Engineer: What surface does the binder cover on this target, a DUF695 domain-containing protein from Vibrio?

The target sequence: MSLNLEETAWSIAQGRTPEYKFEIRFRQFKEKPPTTEYGQRLNIFWEMSDVLSNGFPNKSELDKLHDFENRLIEAVENDEFSIMSMVLTGNGERELVFHTPDPQEFVSRLSSMPQEQVPYPIQINLNEDPEWDYYFDEISNIRGA

The starting minibinder, 68 residues long: RRRRRRRRDDDDDDDFEFVALYIRRRNGKYTIYVYDEDGDLLAVVELDEDAQDAINIAEELLLALMAA

In silico complex, binder last:
């Protein structure tokens, strides 16, 4: 069944803790997403090298992030194999949140997409999340969500 | 690791999060709506880019605003 991901909107929220500013980019779903089918959550953490004093990437780092993200979305989302629900940025780190039925296939696609001469500076966590608690809990704290 | 920057006890009045940008497709174009922290609409920007390029542009806009 088509998810019509093109029809989803995105919000970008900003916030802060006492220690740092952060940004959350999240998808706005018109109807409840098929959370059980996409019940495996991958959190991909990118450790930034070129960071401004406020904890956000400089232009060079942001370009690297956007290139990585464009490649990954094409590899895992454009055929609706996975869904990216949000991206969290701050304190020298970006976290990409994907949901998939098959994390082994996800990692295979990530490994097969275009690479750079040095490895991407990423770490990956995998958890079962058949209700997308991570996503819904996160956005529940945002004014205007 | 993932919860450290966001989860604080109730006594921290400085923690808040608000939607600053909203990006959607409208009339065949991507449109960025820009809000202040009170939820008042400050600007509307229309783009002729595809989805991913429009999202990347919106993020660049927000990061520039946050640096000011």
């Amino acid at each position: 069944m088509s998810l019509n991901l093109e029809e989803t909107a995105w919000s970008i929220a900003q916030g802060r803790t006492p220690e740092y500013k952060f940004e959350i980019r999240f998808r706005q779903f018109k109807e409840k997403p098929p959370t059980t089918e996409y019940g495996q959550r991958l959190n991909i953490f990118w450790e930034m090298s070129d960071v401004l004093s406020n904890g956000f990437p400089n232009k060079s780092e942001l370009d690297k992030l956007h290139d990585f993200e464009n490649r990954l979305i094409e590899a895992v989302e454009n055929d609706e194999f996975s869904i990216m629900s949000m991206v969290l940025t701050g304190n020298g780190e970006r976290e990409l949140v994907f949901h998939t039925p098959d994390p082994q296939e996800f990692v295979s696609r990530l490994s097969s997409m275009p690479q750079e001469q040095v490895p991407y500076p990423i770490q990956i966590n995998l958890n079962e999340d058949p209700e997308w608690d991570y996503y819904f809990d996160e956005i529940s704290n945002i004014r205007g969500a | 690791r993932r919860r450290r920057r966001r989860r604080r006890d109730d006594d921290d009045d400085d923690d808040f999060e608000f939607v600053a940008l909203y990006i959607r497709r409208r009339n065949g174009k991507y449109t960025i709506y820009v809000y202040d922290e009170d939820g008042d609409l400050l600007a509307v920007v229309e783009l002729d880019e595809d989805a991913q390029d429009a999202i990347n542009i919106a993020e660049e806009l927000l990061l520039a605003l946050m640096a000011a």

Analyst: It covers the edge of a sheet and a neighbouring helix. The binder's first strand pairs with the target's backbone from W10 to R16, its second helix lies against target R25, F56 and H66, and its arginine-rich first helix reaches toward target F22. Every structure, gain, loss and neutral effect here is a computational estimate, not a measurement.

Engineer: Would A51Q lose grip on the target?

Analyst: No, its predicted grip tightens. Alanine in the second helix has no steady contact, whereas glutamine hydrogen-bonds to the backbone of target T8, plausibly anchoring that end of the helix. This becomes the current lead.

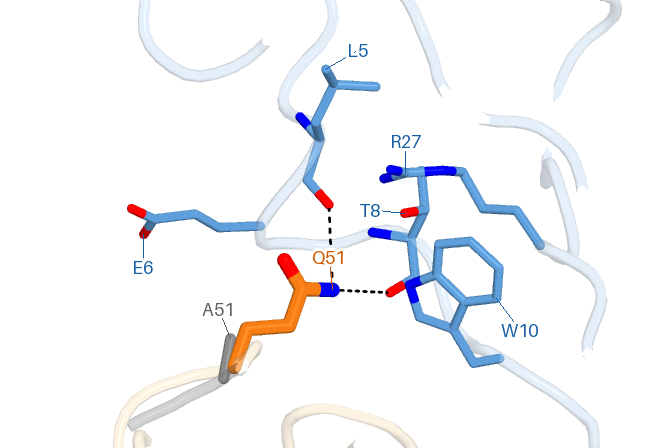
A51Q near target E6, T8 and W10, with the old side chain gray, the new one orange and target residues blue. Here and below, any dashes link polar atoms that lie close in one sampled model; the discussion ignores those that don't recur across predictions.

Engineer: Sort R8L: stronger binder, weaker binder or no change?

Analyst: No predicted change. The first-helix arginine rests against target N141 and leucine finds no steady partner, so that contact seems dispensable. The current lead stays.

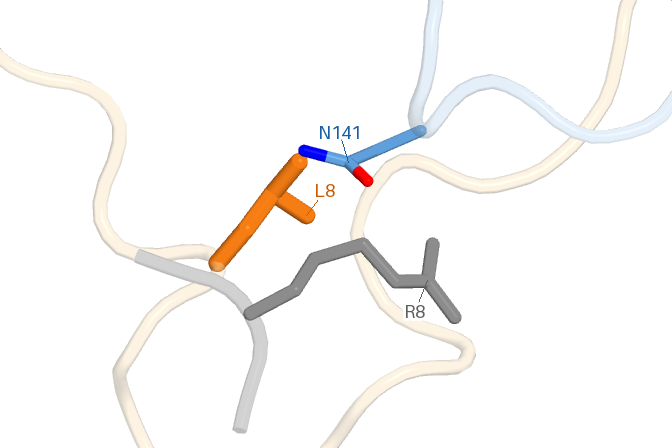
R8L beside target N141.

Engineer: Up, down or flat: binding after R2N+R3V+R5A+A20N?

Analyst: Down in the prediction, so it is dropped. Binder R2 and R3 have no steady contacts to lose, and position 20 keeps its backbone pairing with target I12. R5A gives up packing on target F22 and a salt bridge to target E138, a possible cause that this mutant cannot isolate.

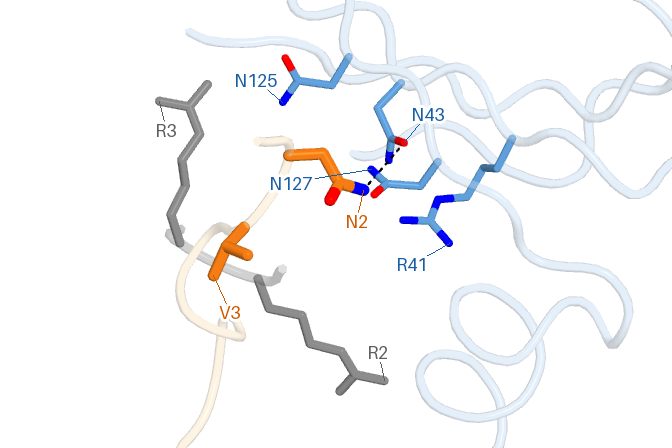
R2N and R3V near target R41, N43 and N125, with the old binder laid onto the new pose.

Engineer: Is R8L+E59I likely to gain or lose affinity?

Analyst: It is predicted to lose a great deal, and no reliable pose emerges. In the current lead, binder E59 on the second helix forms salt bridges with target R25 and R94 and a hydrogen bond with target H66. Isoleucine can do neither job. Since R8L alone is neutral, E59I is the likely cause.

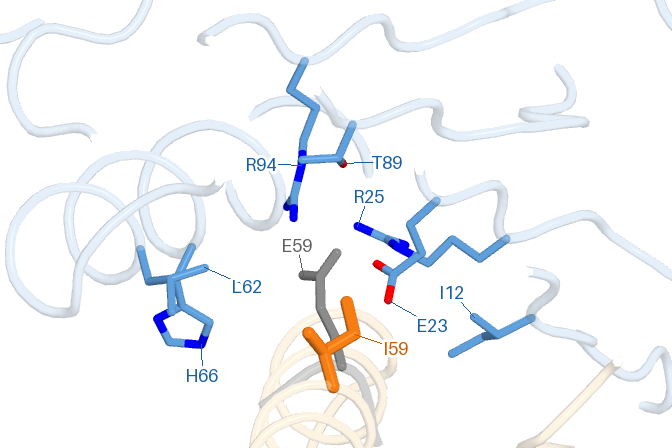
E59I amid target E23, R25, H66 and R94.

Engineer: Quick check on R2K+Y22W+Q51N+N56Y: gain, loss or wash?

Analyst: A predicted loss. Binder position 2 stays out of contact, W22 sits on target A9 as tyrosine does, and Y56 adds packing on target E69 and N70. But the shorter N51 misses the bond to target T8, which may contribute. None of these is kept.

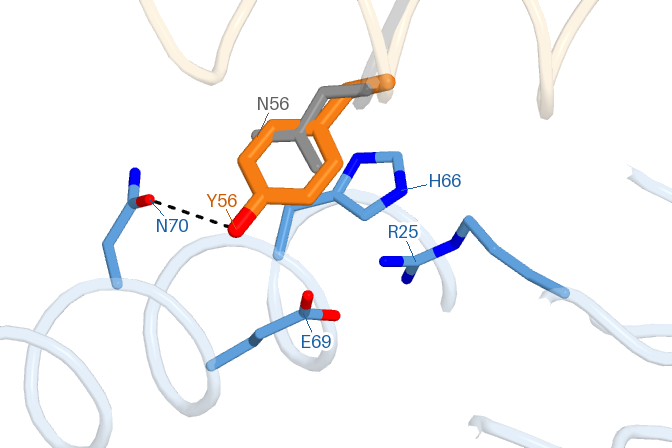
N56Y beside target H66, E69 and N70.

Engineer: Would F16R+E17K+V19A+Q51N bind better or worse than the current lead?

Analyst: Far worse, as modelled, with no trustworthy pose. The mutations put a positive charge beside target R16, reverse the charge near target E138, trim a valine that touches target S11 and F26, and shorten binder Q51. Three fall in the pairing strand, but the blame cannot be divided.

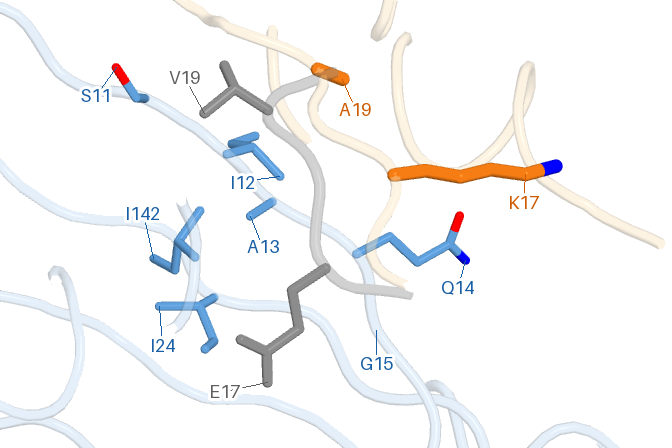
V19A and E17K near target S11, A13, Q14 and I142.

Engineer: Would L21A+R25K+N56Y+L62M loosen the grip?

Analyst: No, the computed grip tightens, and all four enter the current lead. In the binder's strand, A21 still pairs with target I12, while K25 loses the salt bridge to target E6. In its second helix, Y56 spreads across target H66, E69 and N70, and M62 adds a backbone hydrogen bond with target Q14. Broader helix contact may explain the gain, though N56Y also appears in a losing mutant and cannot take sole credit.

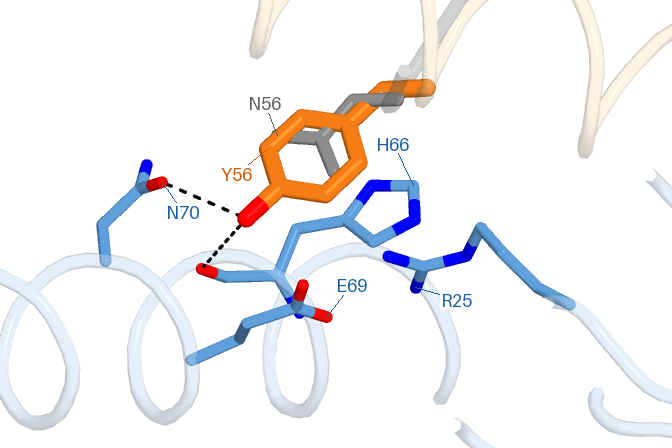
N56Y with target R25, H66, E69 and N70.

Engineer: Which bin for R3Y+F16V+Q51R+I55V: stronger, weaker or unchanged?

Analyst: Weaker by prediction, and set aside. Binder Y3 gains packing around target F22, while V16 and V55 keep their partners with smaller side chains. Binder R51 trades the target T8 bond for one to target L5 and a salt bridge to target E77, but approaches the positive target R27. Repulsion or thinner packing could outweigh the additions.

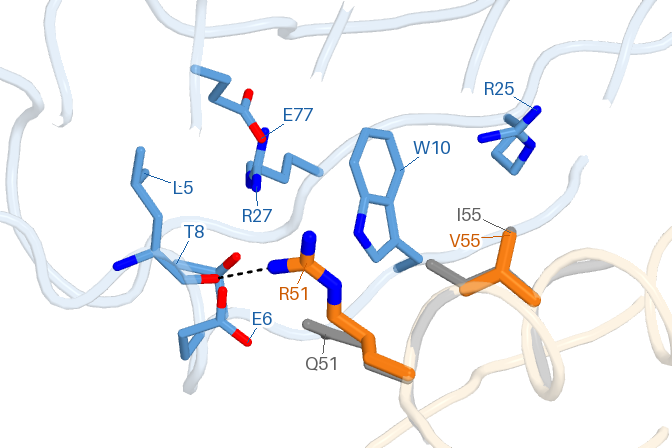
Q51R and I55V near target T8, W10, R25, R27 and E77.

Engineer: Does R6F send binding up, down or leave it flat?

Analyst: Predicted binding is flat. Phenylalanine replaces an unengaged first-helix arginine and settles on target Y20, F22 and L88. The contacts don't explain why that brings no benefit, and it isn't kept.

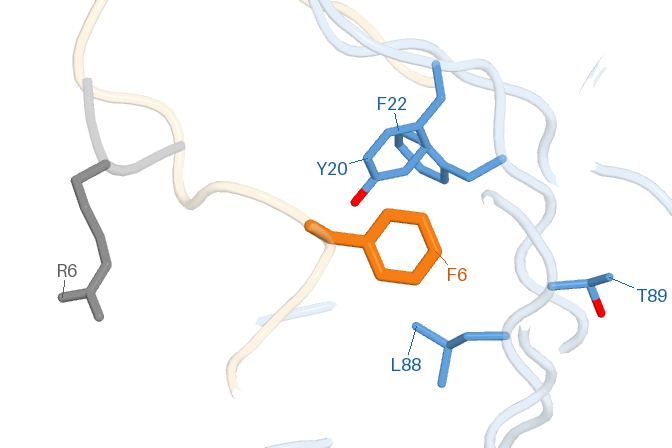
R6F near target Y20, F22 and L88, with the old binder laid onto the new pose.

Engineer: On the present lead, would R8L+E59I gain or lose affinity?

Analyst: A large loss is again predicted, this time with a pose to inspect. Binder L8 touches target T17 and F22. Binder I59 leans on target R25, but both salt bridges and the bond to target H66 vanish. Nonpolar contact appears a poor substitute for charge pairing here.

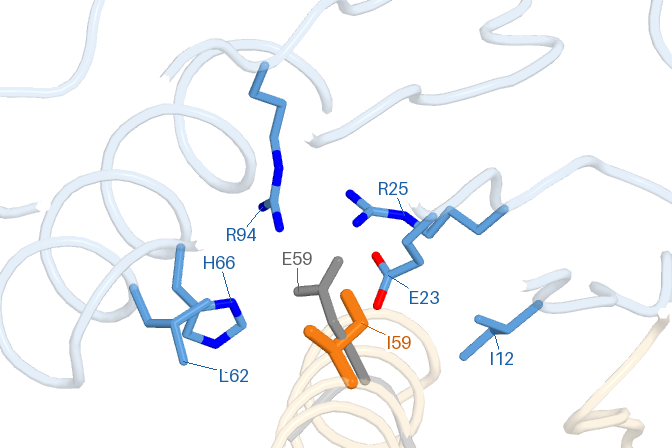
E59I near target R25, H66 and R94.

Engineer: Gain, loss or wash for L63R?

Analyst: A computed wash, leaving the current lead in place. The second-helix leucine lies against target F56 and L62. Arginine keeps the first contact and swaps the second for a salt bridge with target E23, apparently an even trade.

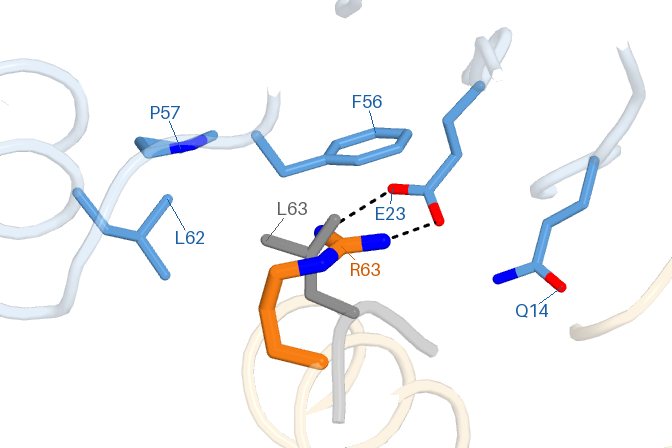
L63R near target E23, F56 and L62.

Engineer: Does E17I+V19R bind better or worse than the current lead?

Analyst: Better in the model, and both are carried forward. Binder E17 sits near the like-charged target E138, whereas I17 nestles against target A13, Q14 and F22. Binder R19 hydrogen-bonds to target Q14 and pairs with its backbone. The pose shifts, and both positions release the backbone of target R143. Charge relief and the new strand contacts may both help, but their shares are unknown.

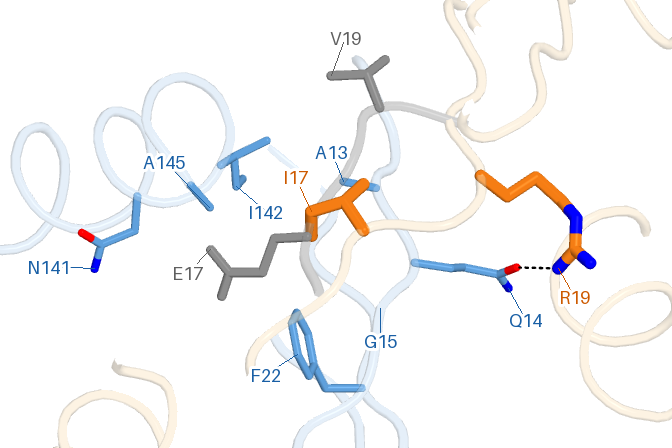
E17I and V19R near target A13, Q14, F22 and I142.

Engineer: Would A21F+L63D lose grip?

Analyst: Yes, the predicted grip loosens sharply. Binder F21 keeps its backbone pairing and adds packing on target I12, but the pose shifts. Binder D63 loses target L62 and sets a negative charge beside target E23. Arginine is tolerated there, so repulsion is a reasonable suspect, though the bulky phenylalanine could also matter.

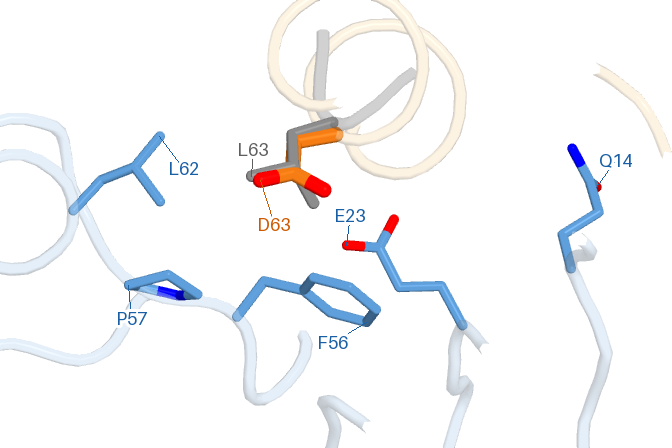
L63D near target E23, F56 and L62.

Engineer: Sort R8Y+M62Y: stronger, weaker or no change?

Analyst: Much weaker, by prediction. Binder Y8 gains contacts with target F22, E138 and N141. However, binder M62 fits against target I12 and Q14, while tyrosine only grazes target Q14 and E23. The pose moves and binder R19 loses its backbone pairing with target Q14. The ring may be too bulky, although neither mutation is isolated.

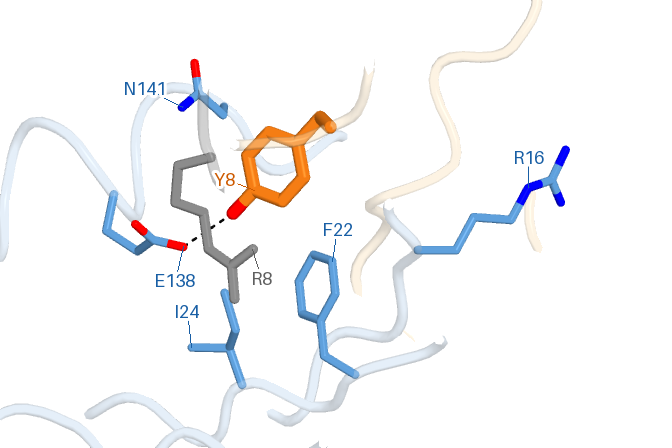
R8Y near target F22, E138 and N141, with the old binder laid onto the new pose.

Engineer: Up, down or flat for D14S+A21V+I55P+E59Q?

Analyst: Far down in the prediction, with no dependable pose. Binder D14 is a loop residue touching target P18, and A21 belongs to the pairing strand. Proline could disrupt the helix where binder I55 meets target W10 and R25, and glutamine removes the charge of binder E59. Either might be enough.

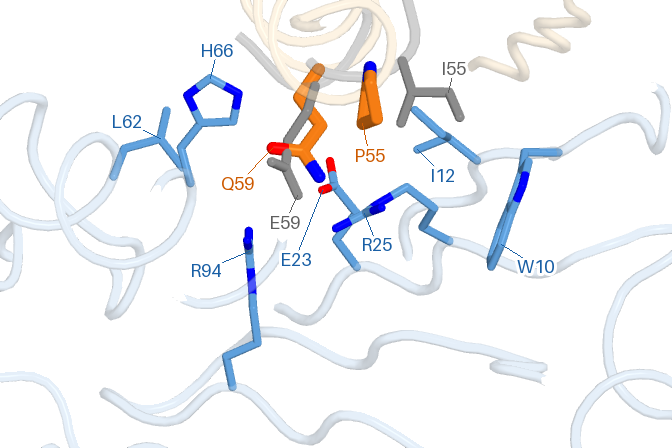
E59Q and I55P near target W10, R25, H66 and R94.

Engineer: Is I17M+Q51Y+Q52I+E59R likely to gain or lose affinity?

Analyst: It is expected to lose heavily. The pose shifts, with binder M17 moving toward target I142 and R143. Binder Y51 and I52 contact target I73, but give up hydrogen bonds to target T8 and E69. Binder R59 pairs with target E23 instead of the two arginines. The added packing seems unable to replace the polar network.

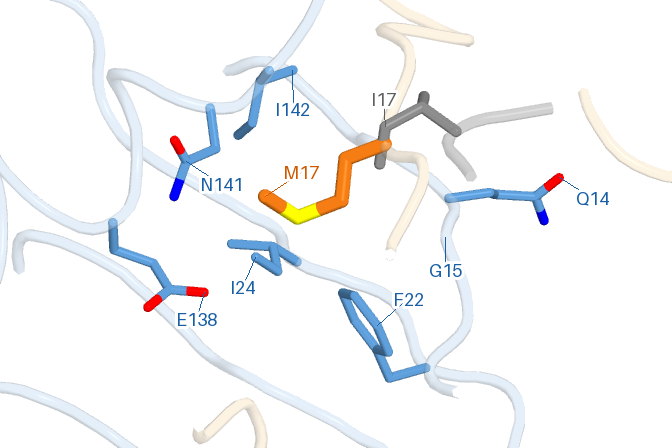
I17M near target F22, I24, N141 and I142.

Engineer: And D15E+E59R: gain, loss or wash?

Analyst: A predicted loss. Either acid at binder loop position 15 only brushes target R16 and T17. Binder R59 again bridges to target E23, forfeiting target R25, R94 and H66, and the pose shifts. Charge reversal is the likelier cause, consistent with every other replacement of binder E59.

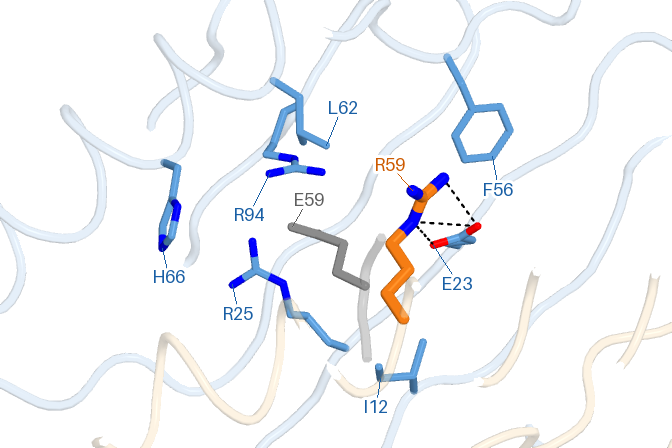
E59R amid target E23, R25, H66 and R94.

Engineer: Which design comes out best overall?

Analyst: The one carrying E17I+V19R+L21A+R25K+A51Q+N56Y+L62M. It is predicted to bind far better than the start, with a confidently modelled interface.

Its sequence: RRRRRRRRDDDDDDDFIFRAAYIRKRNGKYTIYVYDEDGDLLAVVELDEDQQDAIYIAEELMLALMAA

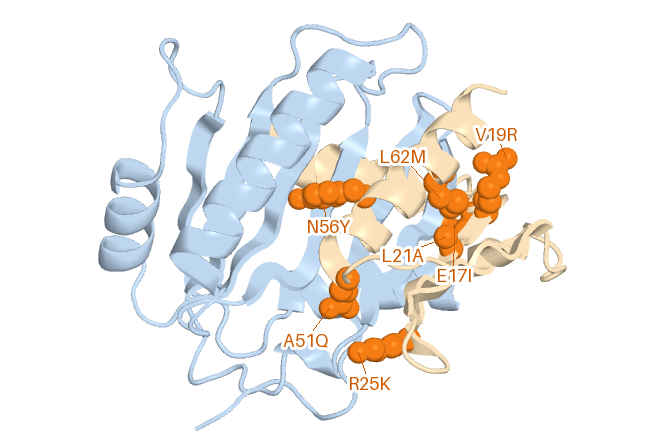
The whole final complex, with the target pale blue, the binder pale orange and side chains that differ from the start as orange spheres.

Engineer: So what does this target want from a binder?

Analyst: The predictions favor a strand paired with target W10 through R16, backed by a helix with well-placed polar groups. On that helix, they favor glutamate at binder 59, facing target R25, R94 and H66, and glutamine at 51, reaching target T8. Binder I55 and M66 provide nonpolar packing, and position 63 accepts leucine or arginine.

Other preferences come from mutations made together, so they are less certain: isoleucine at binder 17 and arginine at 19 around target Q14, tyrosine at 56 against the target helix, and flexible methionine at 62. Extra packing from the first helix brings no predicted gain in these mutants.

The predictions argue most consistently against replacing binder E59. More tentatively, they discourage shortening Q51, proline at 55, bulky rings at 21 or 62, and an acid at 63 beside target E23.